# Shaping a minibinder against a DUF2203 protein

The starting design is an 85-residue minibinder that lays its first two helices against a helical face of the target, a DUF2203 domain-containing protein from a Halobacteriovoraceae bacterium. Every structure and binding outcome here is predicted by computation, and none is measured.

Target sequence: MELNVHNIYHLNHEKKFTEDEAYELVNLLHAITPKTRNKINSLNTQLENHKFDNTRSEEIQNELNTLIHKWSEKVRRLGGIPLALYKVRIPAEQGYYIWEFPKADIEFFS

Starting binder: MSRERFMRMLRALVRYFKRKFEEGKLDDDDLEFVEDILEDLMDSMNSDQFRDLLDFVNDELKDNPDLKRAMIQMILKVREEQRRN

Structure prediction before any mutation:
């Protein structure tokens, strides 16, 4: 079995954002996240309406999981770390930022 | 969204695209990703924002005509697809 050294190496060389770059990323996430939120809200309503229909509920839950994964992958590709739906860690040189949709500001932690 | 925030958003997207090109890693998967982001952004753009998008891309990528052309083509493709819906 081969160790995945390249994956470990890539994880250790993550992009470090300046404060200005972090706000630019947050503005982009602010533009793309509402579409996912609206679809998730609609599906949660459908899930409640079909809570006693096991087949329909499972299909709706699978679609919810797909939307969450797709949003998370967008965050990762843009350089963020999705900690939870709508919550993102943004790596910085001497710490990291935390952003949570729909807040306009980010918090810095070192 | 204020115009200032809109322009900062566009900078993040174009910076991602430029970085992937400079790293020699701009493949079909990356183009599809950028197109997917554009679909999300453009769904709610008005005509002034669309003009600002085109102007920004033309200006920011003016020194790389092939990259500019690729991004403009994606933008026009997304606009046409959304017009039909």
């Amino acid at each position: 079995m081969e160790l995945n050294v390249h994956n470990i190496y890539h994880l250790n060389h993550e992009k470090k954002f300046t404060e200005d770059e972090a706000y630019e990323l947050v503005n982009l996430l602010h533009a793309i996240t509402p579409k996912t939120r609206n679809k998730i809200n609609s599906l949660n309503t459908q899930l409640e309406n079909h809570k006693f229909d096991n087949t329909r509920s499972e299909e709706i839950q699978n679609e919810l999981n797909t939307l969450i994964h797709k949003w998370s992958e967008k965050v990762r590709r843009l350089g963020g770390i999705p900690l939870a739906l709508y919550k993102v860690r943004i790596p910085a040189e001497q710490g990291y930022y935390i952003w949570e949709f729909p807040k306009a500001d980010i918090e810095f932690f070192s | 969204m204020s115009r200032e925030r809109f322009m900062r958003m566009l900078r993040a997207l174009v910076r991602y695209f430029k970085r992937k090109f400079e790293e020699g890693k701009l493949d079909d998967d990356d183009l599809e990703f950028v197109e997917d982001i554009l679909e999300d952004l453009m769904d709610s753009m008005n005509s002034d924002q669309f003009r600002d998008l085109l102007d920004f891309v033309n200006d920011e990528l003016k020194d790389n005509p092939d990259l500019k052309r690729a991004m403009i083509q994606m933008i026009l493709k997304v606009r046409e697809e959304q017009r039909r819906n």

On binder helix 1, M9, A12 and Y16 cover a largely nonpolar patch that includes target L28, A31 and L78. Binder R11 and R15 form salt bridges with target E24, R8 pairs with target D20, and R5 hydrogen-bonds to target N27.

On helix 2, binder F33 lies against target K74, R77 and L78, while I37 and L41 reach target I32, L28 and A31. Acidic residues flank them: binder D29 and D30 pair with target R77, D36 with K74, and D40 with K35 and K74.

Each candidate is made from the current lead, the best design so far, and compared with it. Mutations always refer to the binder.

## 1. A12S

What happens when A12, on helix 1, gains a hydroxyl through A12S?

Prediction: The modelled interface improves. Alanine only rests against target E24 and L28, whereas serine keeps those contacts and adds hydrogen bonds to E24 and N27. A small polar group seems well suited to this border between polar and nonpolar surface. Binder L13 and Y16 also come into contact with L28, while M9 trades N27 and L28 for target H30, and R5 loses its hydrogen bond. A12S is carried forward.

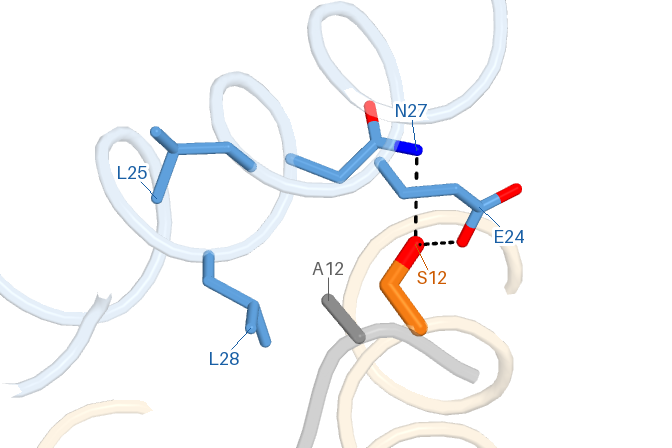
A12S near target E24, L25, N27 and L28, with the old side chain in gray, the new one in orange and target residues in blue. The close-ups each come from a single predicted structure, whose polar contacts are dashed; the text counts only contacts that most of the models share.

## 2. S12W + L13I

How does helix 1 respond to S12W + L13I, a large aromatic followed by an isomer of leucine?

Prediction: Predicted affinity falls sharply. Tryptophan reaches target L28 and L78 but gives up serine's hydrogen bonds, and I13 lacks leucine's contact with L28. The binder settles into a different position, and its R15 loses the salt bridge to target E24. Crowding by the ring is a plausible cause, though the two mutations cannot be separated here.

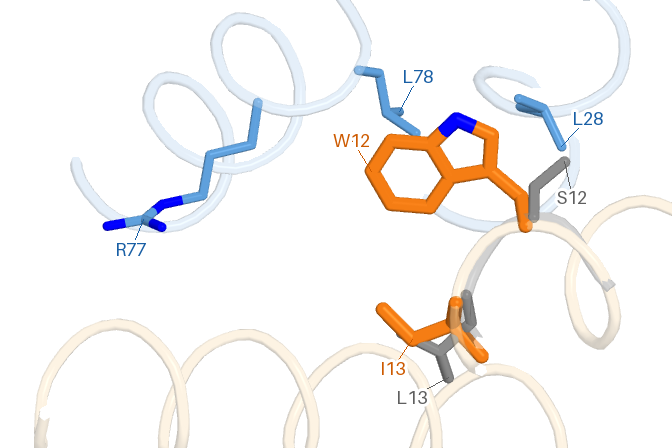
S12W + L13I near target L28, R77 and L78, with the old binder superimposed on the new pose.

## 3. F33K

Can a lysine stand in for the phenylalanine on helix 2, as in F33K?

Prediction: This candidate is predicted to bind far worse. It has no reliable bound arrangement, so its contacts cannot be read. In the lead, the ring lies against target K74, R77 and L78. Lysine removes that flat nonpolar surface and would bring a positive charge beside two positive target residues, either of which could contribute.

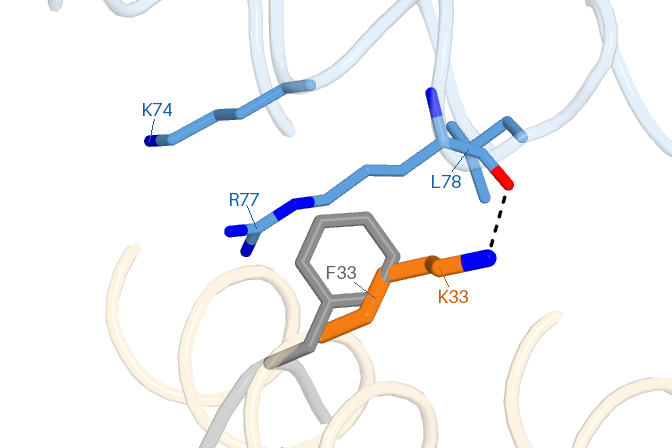
F33K with target K74, R77 and L78.

## 4. S2T + D30M

What follows from S2T + D30M, which alters the N-terminal loop and removes a charge from helix 2?

Prediction: Predicted affinity rises. Position 2 makes no lasting target contact as either residue. Binder D30 had a salt bridge with target R77, which methionine only grazes, but neighbouring D29 exchanges a backbone hydrogen bond with R77 for a salt bridge. The arginine thus keeps an acidic partner. These contacts do not clearly explain the gain, and neither mutation is tested alone. Both join A12S in the current lead.

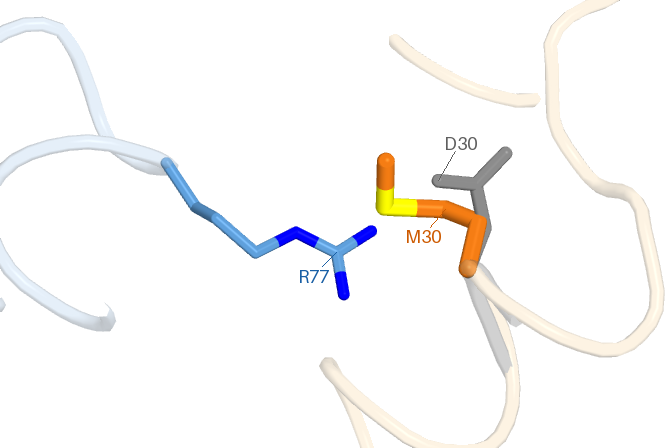
D30M beside target R77.

## 5. D40W

What does D40W do by putting a large ring in place of a short acid on helix 2?

Prediction: The modelled interface deteriorates badly. Aspartate sits against target I32 and pairs with K35 and K74, while tryptophan lies over A31, P34 and K35 with no charge to offer. Binder D29, D36 and E39 lose their salt bridges too. The likely problem is that the bulky ring disturbs how the helix sits along the target's basic residues.

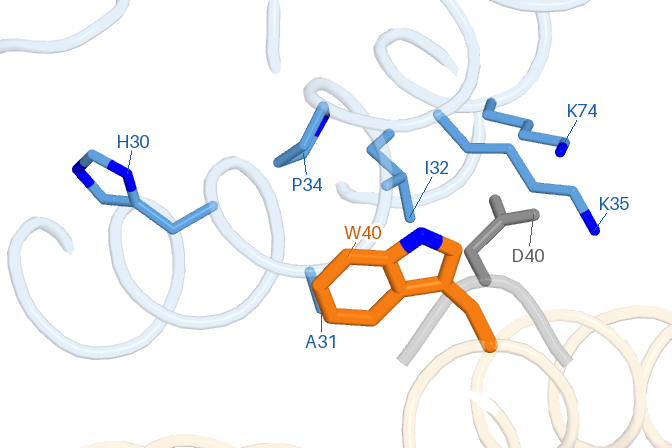
D40W among target H30, A31, I32, P34, K35 and K74.

## 6. R15N

How does the design fare with R15N, a shorter, neutral side chain on helix 1?

Prediction: Predicted affinity is about the same. Arginine's salt bridge with target E24 becomes a hydrogen bond from asparagine, and binder S12 makes additional contact with E24. A neutral polar partner appears sufficient here. With no clear gain, the lead keeps R15.

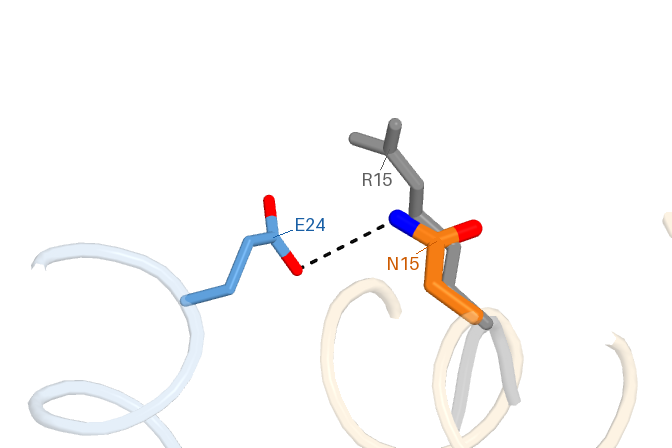
R15N beside target E24.

## 7. L13D + D40E

What comes of L13D + D40E, which adds an acid to helix 1 and lengthens one on helix 2?

Prediction: The pair is predicted to weaken binding greatly. No dependable complex emerges. In the lead, L13 touches target L28, and D40 pairs with target K35 and K74. Glutamate preserves the charge at 40, whereas aspartate at 13 puts a charge where a nonpolar contact was. That makes L13D the likelier culprit, but only by chemical inference.

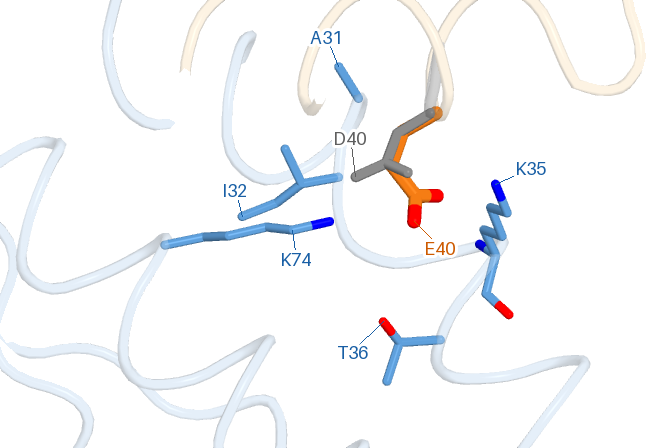
D40E near target A31, I32, K35, T36 and K74, with the variant superimposed on the earlier design's pose.

## 8. D40Y + L41M

How do the adjacent helix 2 mutations D40Y + L41M play out?

Prediction: Predicted affinity is much lower. Tyrosine rests on target A31 and P34 instead of pairing with the lysines, and methionine loses leucine's contact with A31. The salt bridges from binder D29 to target R77 and from D36 to K74 also disappear. The resemblance to D40W suggests that a large ring fits poorly at 40, although L41M may share responsibility.

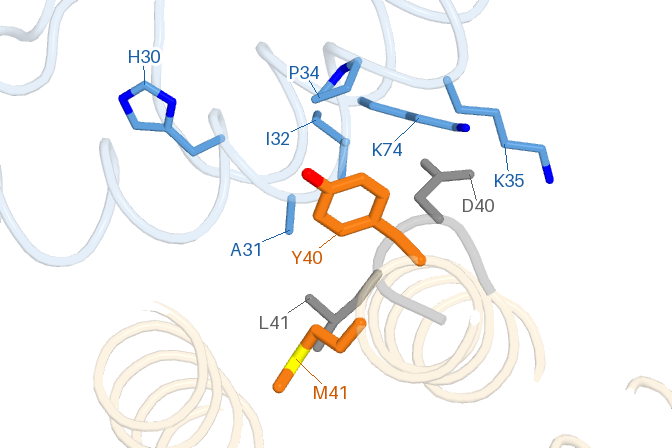
D40Y + L41M among target H30, A31, I32, P34, K35 and K74.

## 9. D40S

What if the same position takes a small, neutral residue through D40S?

Prediction: Predicted affinity holds roughly steady. Serine only brushes target A31, I32 and K35, so aspartate's salt bridges are gone, and binder L41 leaves A31. Binder D43, however, now forms a salt bridge with K35, which may compensate. The charge at 40 thus looks dispensable, suggesting that bulk is the greater problem with the aromatics. The lead retains D40.

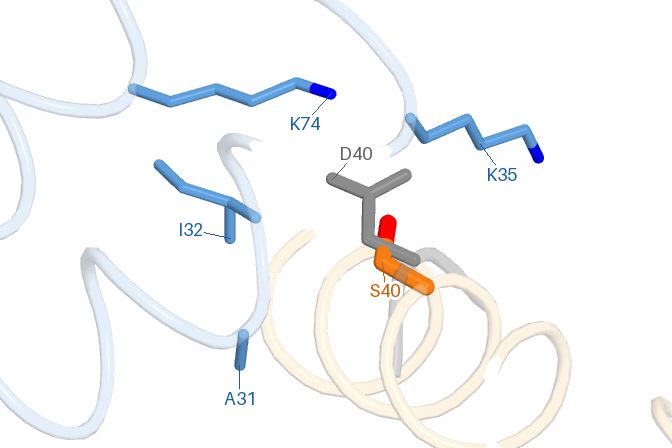
D40S near target A31, I32, K35 and K74.

## 10. E39Y

What is the effect of an aromatic one position earlier, E39Y?

Prediction: The modelled interface is neither clearly better nor worse. Glutamate's salt bridge with target K35 gives way to tyrosine lying against that lysine. A ring can nestle along a lysine's hydrocarbon stem, which may offset the lost charge pair. The mutation is not kept.

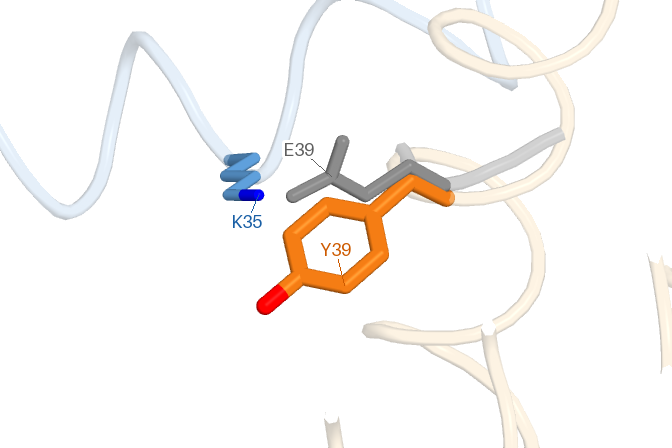
E39Y beside target K35.

## 11. S44N

What does S44N, a somewhat larger polar residue farther along helix 2, bring?

Prediction: Predicted affinity is essentially unchanged. Serine scarcely reaches target P34, while asparagine rests against it and hydrogen-bonds to the backbone of target A31. The added contacts bring no clear benefit, perhaps because a hydrogen bond at the rim largely replaces one to water. The lead stays as it is.

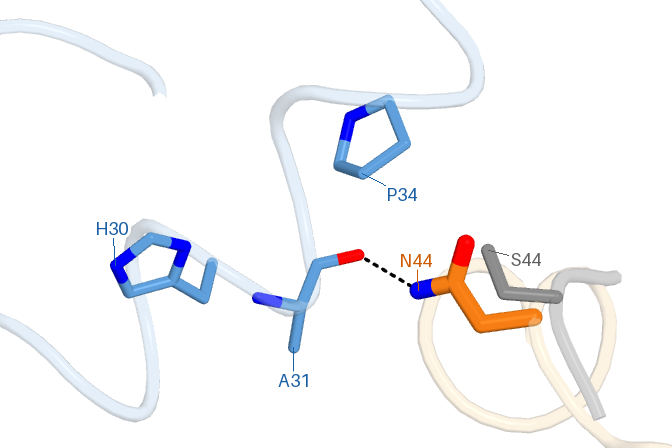
S44N near target H30, A31 and P34.

## 12. F33I

How does F33I, a branched nonpolar side chain in place of the ring, compare?

Prediction: It is predicted to weaken binding severely. Isoleucine touches target R77 but misses K74 and L78, which phenylalanine also covers. Binder I37 picks up L78 and D43 pairs with target K35, but D29 and E39 lose their salt bridges. Nonpolar character alone is apparently not enough, and reach and shape probably matter.

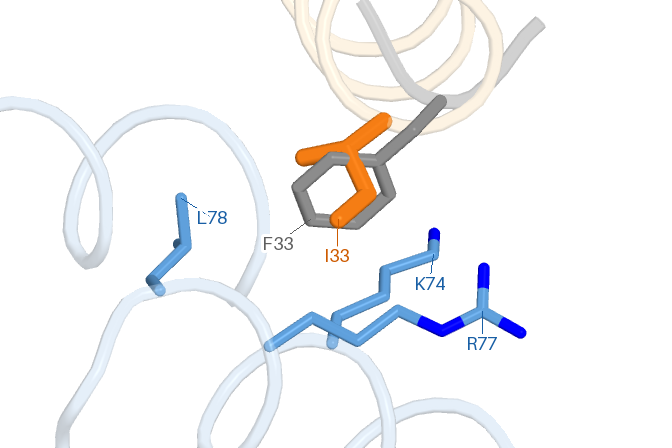
F33I with target K74, R77 and L78.

## 13. F33M

And what about F33M, which is also nonpolar but longer and more flexible?

Prediction: This candidate is predicted to bind worse, though the drop is smaller than with isoleucine. Methionine keeps target R77 and L78 but loses K74. Again binder I37 gains L78, D43 pairs with target K35, and D29 loses its salt bridge to R77. The flexible chain seems to reproduce only part of the ring's coverage.

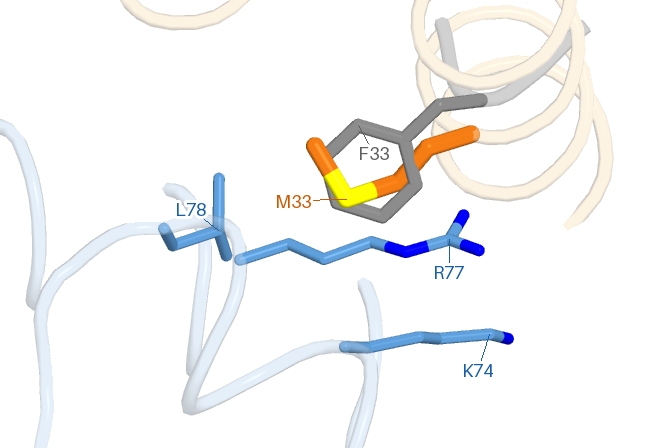
F33M with target K74, R77 and L78.

## 14. M9D + I37H

What results from M9D + I37H, which places a polar residue on each binding helix?

Prediction: Predicted affinity drops steeply. The binder cannot be placed on the target with any certainty. In the lead, M9 lies against target H30 and A31, and I37 against target I32. Covering such surfaces with polar groups probably costs them their water without supplying good partners, but each mutation's share is unknown.

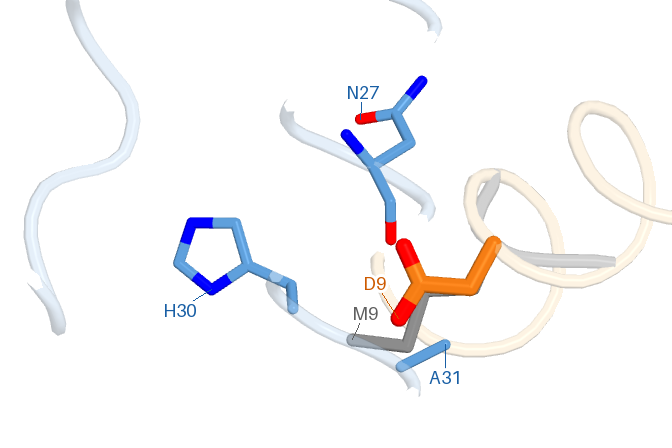
M9D near target N27, H30 and A31, with the variant superimposed on the earlier design's pose.

## 15. S12I

How does S12I, a nonpolar residue smaller than tryptophan, fare on helix 1?

Prediction: The modelled interface deteriorates sharply. Isoleucine touches target E24, N27 and L28 but cannot make serine's hydrogen bonds. Binder L13 and Y16 lose L28, and L41 loses target A31. Alanine also lacks a hydroxyl, but the loss of neighbouring contacts here suggests an added cost: the branched side chain may prop the surfaces apart.

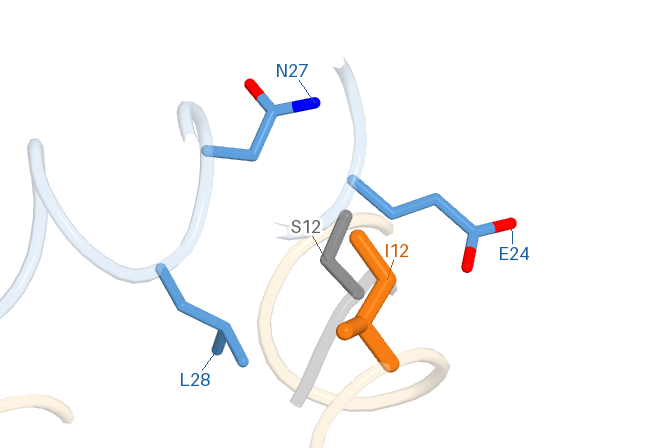
S12I with target E24, N27 and L28.

## 16. M9Q + F33D

What is the outcome of M9Q + F33D, an amide on helix 1 and an acid on helix 2?

Prediction: Predicted affinity is lower. Glutamine preserves methionine's contacts with target H30 and A31. Aspartate gives up the ring's contacts with target K74 and L78 and forms a salt bridge with R77, while binder D29 loses its own and L13 leaves target L28. The favorable charge may explain why the drop is milder than with F33K or F33I, but neither mutation is isolated. The lead is unchanged.

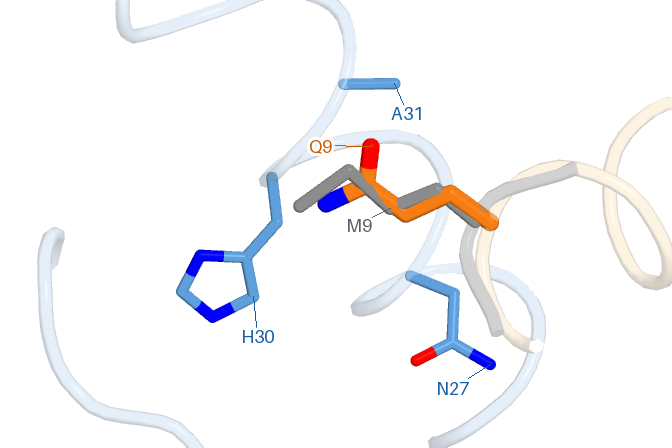
M9Q near target N27, H30 and A31.

## What the target wants from a binder

The best design overall is candidate 4, carrying S2T + A12S + D30M. It is predicted to bind far better than the starting design, and its interface is modelled with confidence.

Final binder: MTRERFMRMLRSLVRYFKRKFEEGKLDDDMLEFVEDILEDLMDSMNSDQFRDLLDFVNDELKDNPDLKRAMIQMILKVREEQRRN

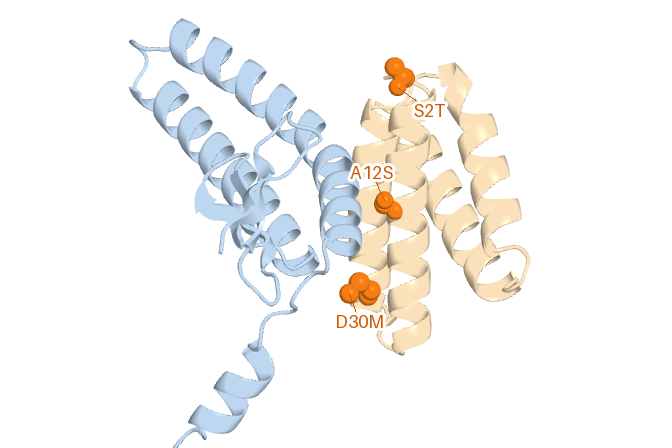
The final complex, with the target in pale blue, the binder in pale orange and side chains that differ from the start as orange spheres.

The predictions favor a small hydrogen-bonding residue at binder position 12, where serine reaches target E24 and N27 while L13 and Y16 rest against L28. At 33 they favor phenylalanine, spanning target K74, R77 and L78 and outperforming every replacement tried. They also support keeping M9, L13, I37 and L41 nonpolar, although that evidence comes only from paired mutations.

Around this core, the favored design sets acids against the target's basic residues. Binder D29 with target R77 and D36 with K74 look worth preserving, since their loss repeatedly accompanies lower predicted affinity. Other polar contacts are more forgiving: R15N, E39Y, D40S and S44N each change little.

The predictions argue against bulk at 12, large rings at 40, a positive charge at 33 and acids at the nonpolar positions 9 and 13. Close fit appears to matter more on this target than any extra contact at the rim.